Student: The target is dynein light chain from sordariomyceta: MPGQNEKEAVPSKDQVDAQVKSADMSDEMQQEAIEIAQEAMLKFNIEKDIAQHIKKTFDDRKGPTWHCIVGRNFGSFVTHETKHFIYFYLGHCAILLFKTQ

The starting binder is this nanobody, numbered sequentially: QVQLVESGGGLVQAGGSLRLSCAASGLTSSLAAMAWFRRAPGKEREFVAAINLIFDVTYYADSVKGRFTISRDHAKNTVSLQMNSLRPEDTAVYYCAARPKSSSRKGLDEDSFDYWGQGTRVTVSA

Tutor: Every structure and binding outcome here is predicted rather than measured.

Student: If you tried N52D, Y59R and G107D in the binder, what would you anticipate for binding?

Tutor: A large predicted decline. Originally, binder N52 hydrogen-bonds to the backbone of target M41, while binder Y59 bonds to the backbone of target Q38 and rests against Q38 and L42. Binder G107 only grazes L42. The variant has no reliable pose. New charges may suit this partly greasy helix poorly, but no single mutation can be blamed.

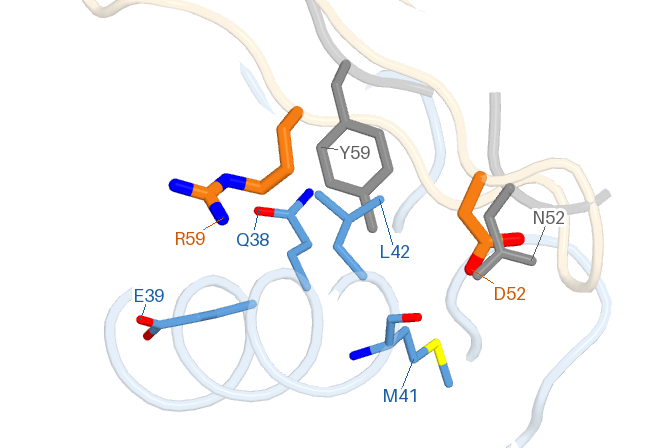
Y59R and N52D near target Q38, M41 and L42, with old side chains gray, new ones orange and target residues blue. Dashes in these pictures mark polar contacts in a single prediction; some don't hold up in repeat predictions, and the text doesn't count them.

Student: If we swap in F55N, D56S and T58R, does the binder hold on any differently?

Tutor: Yes, it is predicted to lose much of its hold. Binder F55, in CDR2, nestles among target M41, E47, I50 and C93, sharing a backbone hydrogen bond with target H92. Binder D56 also bonds to H92, and binder T58 to target D17 and Q38. No dependable pose emerges, perhaps partly because asparagine cannot replace a broad nonpolar ring.

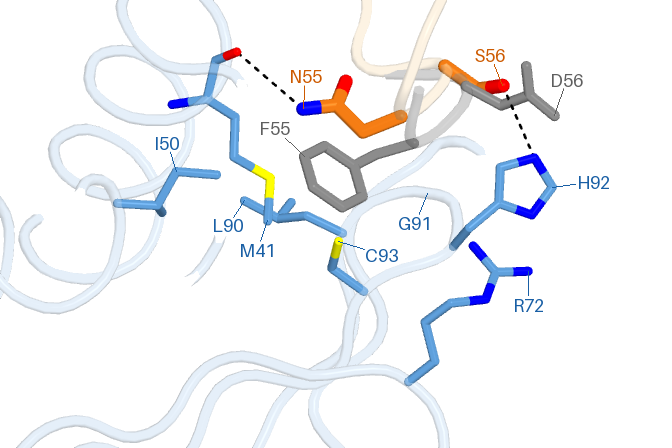
F55N and D56S near target M41, I50, H92 and C93.

Student: Does binding survive F55E and D56F intact?

Tutor: No, predicted binding weakens greatly, and the binder's placement becomes uncertain. Glutamate would bring a negative charge near target E47 and its nonpolar neighbors, and a ring one position along apparently cannot compensate.

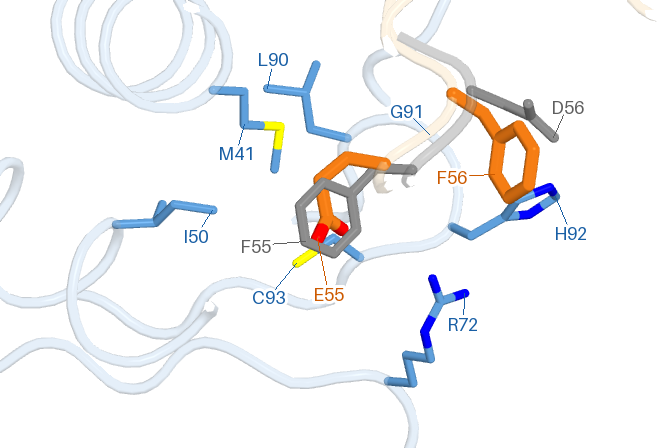
F55E and D56F laid onto the earlier design's pose, near target M41, I50 and H92.

Student: Can you tell me whether I54F, F55L and R99K damage the interface?

Tutor: Yes, binding is expected to suffer badly. Binder I54 lies against target N45, its backbone bonding to target R72, while binder R99 just brushes target L42. These mutations preserve general chemical character, so shape may matter, but there is no trustworthy pose to show how.

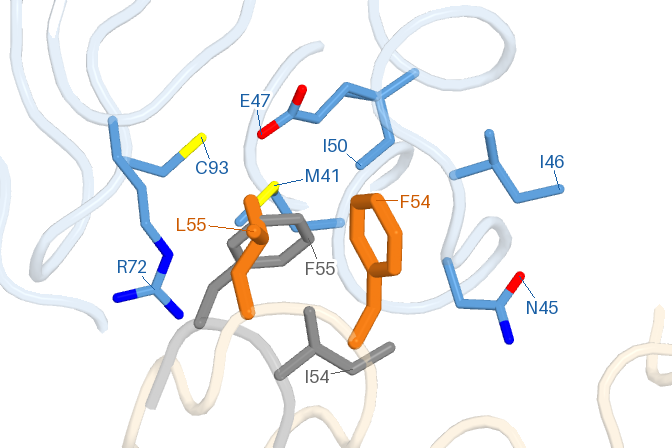
F55L and I54F near target M41, N45, I50 and R72.

Student: If the binder carried F55W, V57L and L108T, would binding get stronger?

Tutor: No, it is predicted to weaken sharply instead. Binder W55 gains packing with target G71, R72 and H92 but loses I50. Binder L57 keeps valine's contacts with target M41 and L90 and adds D17. Binder T108 meets target L42, as leucine does. These contacts don't explain so large a drop.

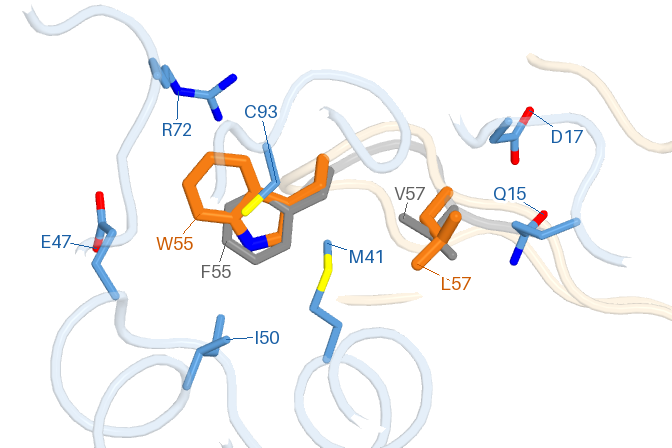
F55W and V57L near target D17, M41, I50 and R72.

Student: What would you anticipate from G107K with L108Y?

Tutor: A steep decline in predicted binding, with no credible pose. Both binder positions lie in CDR3 beside target L42, where the larger side chains may lack room.

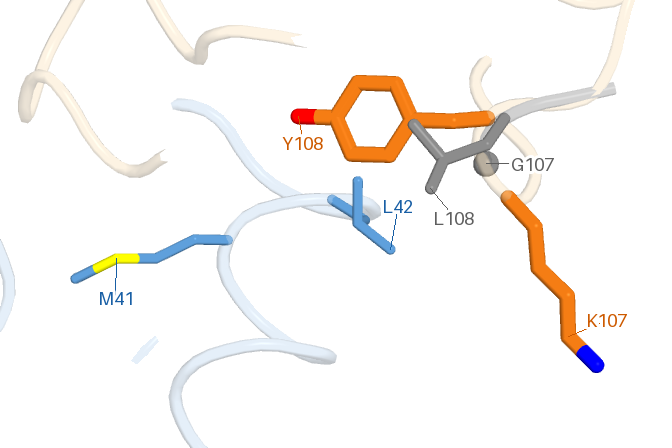
L108Y and G107K laid onto the earlier design's pose, near target M41 and L42.

Student: With A32G, F55Y and K106F swapped in, does the hold change?

Tutor: Yes, the modelled hold loosens, and the pose shifts. Binder residue 32 loses its faint contact with target N45. Binder Y55 hydrogen-bonds to target E47 and reaches R72, but leaves I50. Binder residue 106 trades target K43 for L42. A new hydrogen bond evidently doesn't guarantee a net gain.

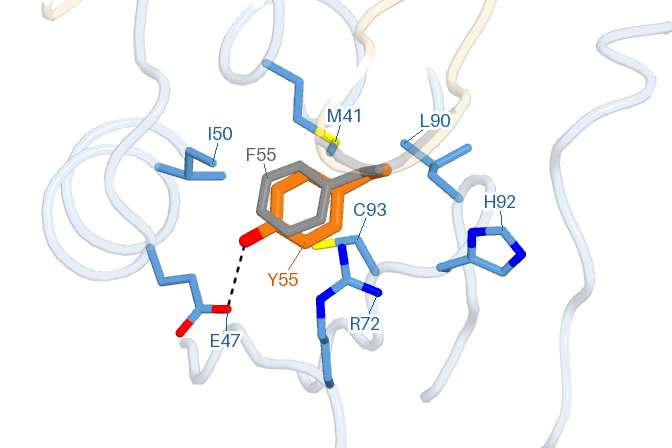
F55Y near target M41, E47 and R72, with the old binder laid onto the new pose.

Student: Does binding come through N52Y, V57P and G107A intact?

Tutor: No, it is predicted to weaken. Binder Y52 leans on target Q38, M41 and L42 but lacks asparagine's bond to the M41 backbone. Binder P57 adds target G91, and binder A107 still only skims L42. As the pose moves, some packing appears elsewhere, but CDR2 loses the I54 bond to target R72, the D56 bond to target H92 and the F55 contact with target I50. The loop may simply sit less well.

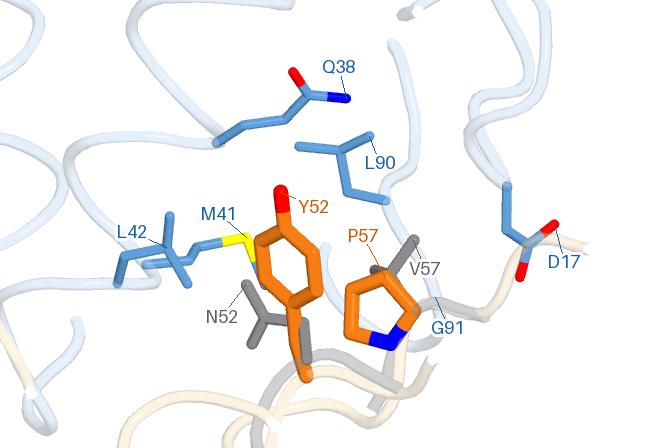
V57P and N52Y near target Q38, M41 and L90, with the old binder laid onto the new pose.

Student: Would K106W alone damage the interface?

Tutor: Yes, predicted binding suffers. The tryptophan keeps lysine's contact with target K43 and adds L42. The binder also shifts, picking up target P11 and S12. The added contacts don't explain the decline, though the new orientation may be less favorable.

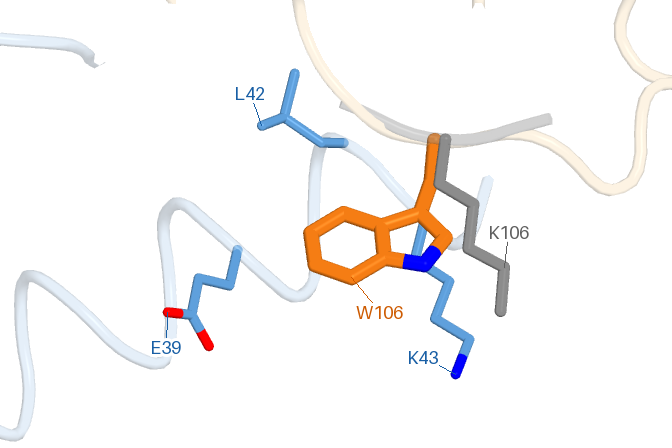
K106W near target E39, L42 and K43, with the old binder laid onto the new pose.

Student: Would a binder carrying K101Q, K106M and G107W bind more strongly?

Tutor: No, it is expected to bind more weakly. Binder Q101 keeps the backbone bond to target N45. Binder residue 106 moves from target K43 to L42, while binder W107 takes over K43. The pose changes and binder Y59 stops packing against target Q38, so remodelling CDR3 may disturb contacts farther away.

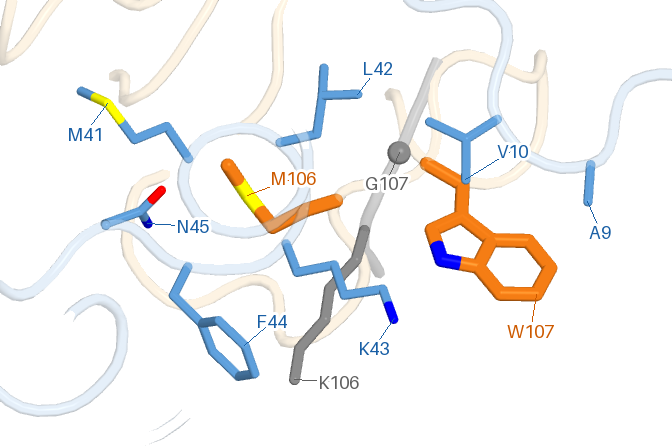
K106M and G107W near target L42 and K43, with the old binder laid onto the new pose.

Student: What outcome would you expect for L108F by itself?

Tutor: A large predicted decline. Binder L108 sits against target L42, but phenylalanine leaves no reliable pose. Both are hydrophobic, so this spot probably prefers leucine's size and shape to a flat ring, which also fits the step containing L108Y.

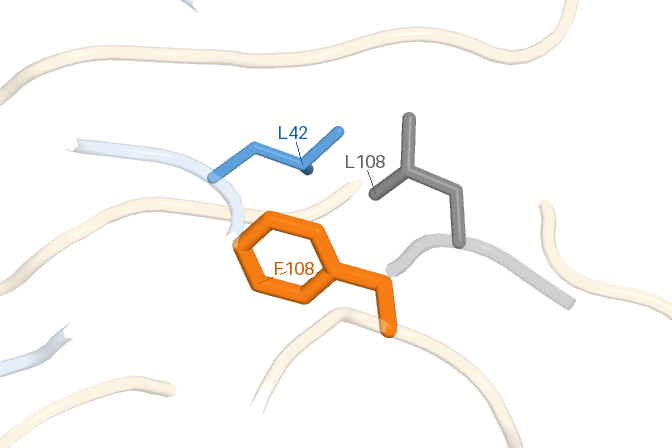
L108F beside target L42.

Student: If we swap in D56I, does the binder hold on differently?

Tutor: Yes, it is predicted to hold on better, replacing the starting design as the running best. Binder I56 gives up aspartate's hydrogen bond to target H92 but still lies against that residue. Nonpolar contact with the histidine ring may be worth more than a bond that requires stripping water from a charge.

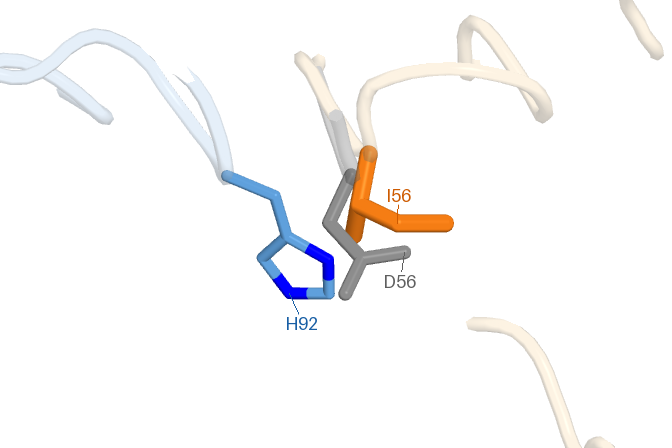
D56I beside target H92.

Student: With D56I carried forward, does binding survive N52R?

Tutor: No, computed binding weakens drastically, with no dependable pose. Binder N52's short, neutral amide reaches the backbone of target M41, a fit that long, charged arginine probably cannot reproduce. The earlier aspartate and tyrosine variants are consistent with a need for that amide.

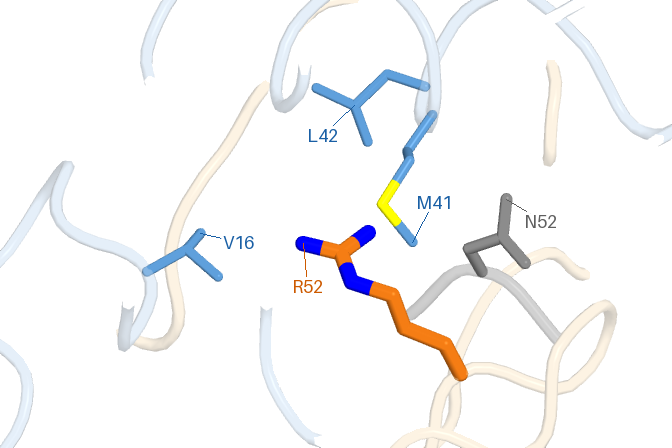
N52R near target V16, M41 and L42.

Student: Can you tell me whether S30R, A33L and F55W harm the interface?

Tutor: No harm is predicted: binding benefits, and all three join the running best. Binder W55 keeps target M41, E47, I50 and C93 and the H92 backbone bond, losing N45 but adding packing with R72 and H92. In CDR1, binder residue 30 still has no lasting contact, while L33 begins to graze target L42. Binder R99 gains a bond to that leucine's backbone.

Unlike in the earlier F55W step, the ring retains target I50. That may matter, but the accompanying mutations differ, so tryptophan cannot take sole credit.

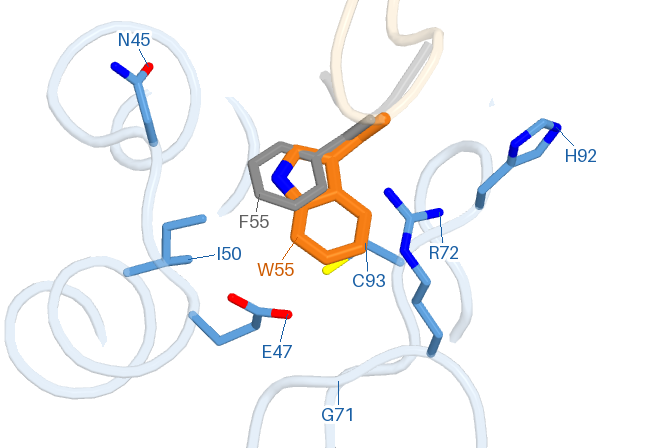
F55W near target E47, I50, R72, H92 and C93.

Student: Would adding I54D, T58I and Y59R strengthen binding?

Tutor: No, it would weaken greatly in the prediction. Binder D54 loses target N45 and the bond to R72. Binder I58 exchanges threonine's bonds to target D17 and Q38 for contact with Q15. Binder R59 keeps target L42 but loses Q38. The pose shifts, costing binder W55 its bond to target H92, and binder I56 and V57 their packing with target H92 and L90, respectively. Together, the mutations seem to unseat CDR2.

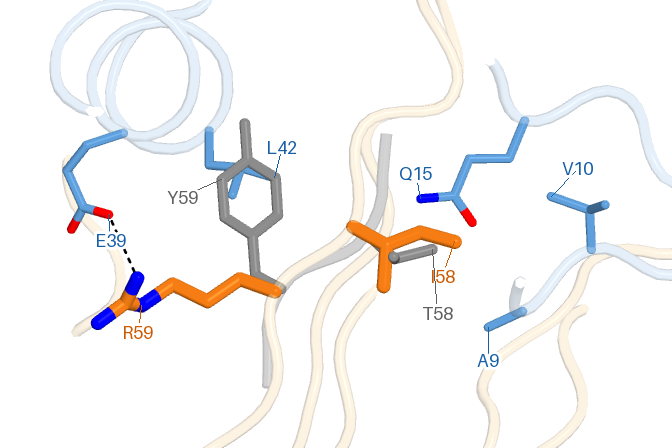
Y59R and T58I near target Q15 and L42, with the old binder laid onto the new pose.

Student: If you tried L33I and K101Y, what would you anticipate?

Tutor: A predicted improvement, giving a new running best. Binder I33 settles against target L42, which leucine only grazes. Binder Y101 keeps the backbone bond to target N45 and adds packing there. Binder G107 also gains a backbone-to-backbone bond with target L42. The pair plausibly makes a closer fit, though their contributions can't be separated.

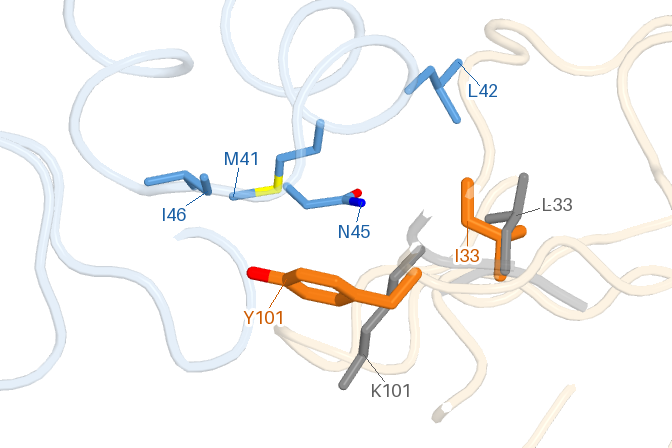
K101Y and L33I near target L42 and N45.

Student: Does swapping in G107M change the binder's hold?

Tutor: Yes, the modelled hold becomes far weaker. Binder M107 touches target E39, L42 and K43, but glycine's backbone bond disappears. Binder Y101 gains target K43 and F44 while losing its bond to N45, and binder I54 loses N45 too. Glycine's small size and flexibility probably let the loop approach closely.

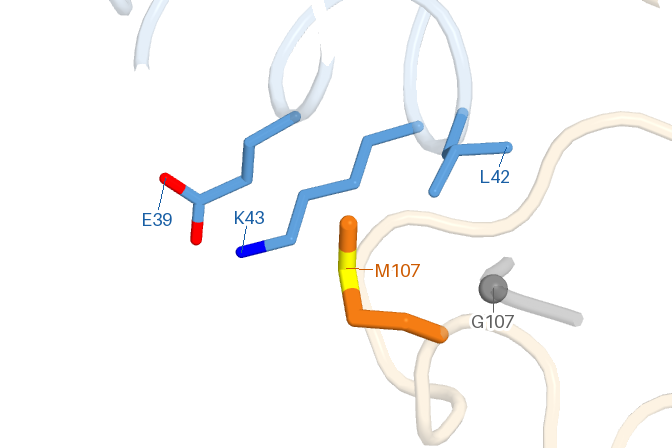
G107M near target E39, L42 and K43.

Student: Which design is best overall?

Tutor: The one carrying S30R, A33I, F55W, D56I and K101Y relative to the start. It is predicted to bind far better, with a confidently modelled interface: QVQLVESGGGLVQAGGSLRLSCAASGLTSRLAIMAWFRRAPGKEREFVAAINLIWIVTYYADSVKGRFTISRDHAKNTVSLQMNSLRPEDTAVYYCAARPYSSSRKGLDEDSFDYWGQGTRVTVSA

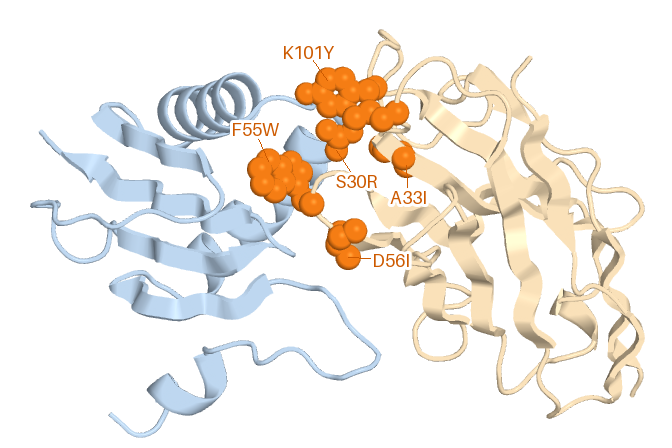
The final complex, with the target pale blue, the binder pale orange and side chains that differ from the start as orange spheres.

Student: So what does this target want from a binder?

Tutor: The predictions favor a largely hydrophobic CDR2. Binder position 55 suits a big aromatic, phenylalanine or, in suitable company, tryptophan, against target M41, E47, I50 and C93. Around it, binder I54 meets target N45, binder I56 meets target H92, and binder V57 meets target M41 and L90. Binder N52 and Y59 supply hydrogen bonds to the backbone of the target helix.

Around target L42, they favor a binder with isoleucine at 33, arginine at 99, glycine at 107 and leucine at 108, flanked by tyrosine at 101 on target N45 and lysine at 106 on target K43. Single mutations support the choices at 52, 56, 106, 107 and 108, while the rest depend on combined changes and contacts.

The predictions argue against replacing binder N52 or G107 and against aromatic bulk at 106 or 108. Less certainly, they disfavor smaller or charged residues at 55 and charges at 54 or 59. Above all, they favor packing that leaves the pose and its backbone hydrogen bonds in place.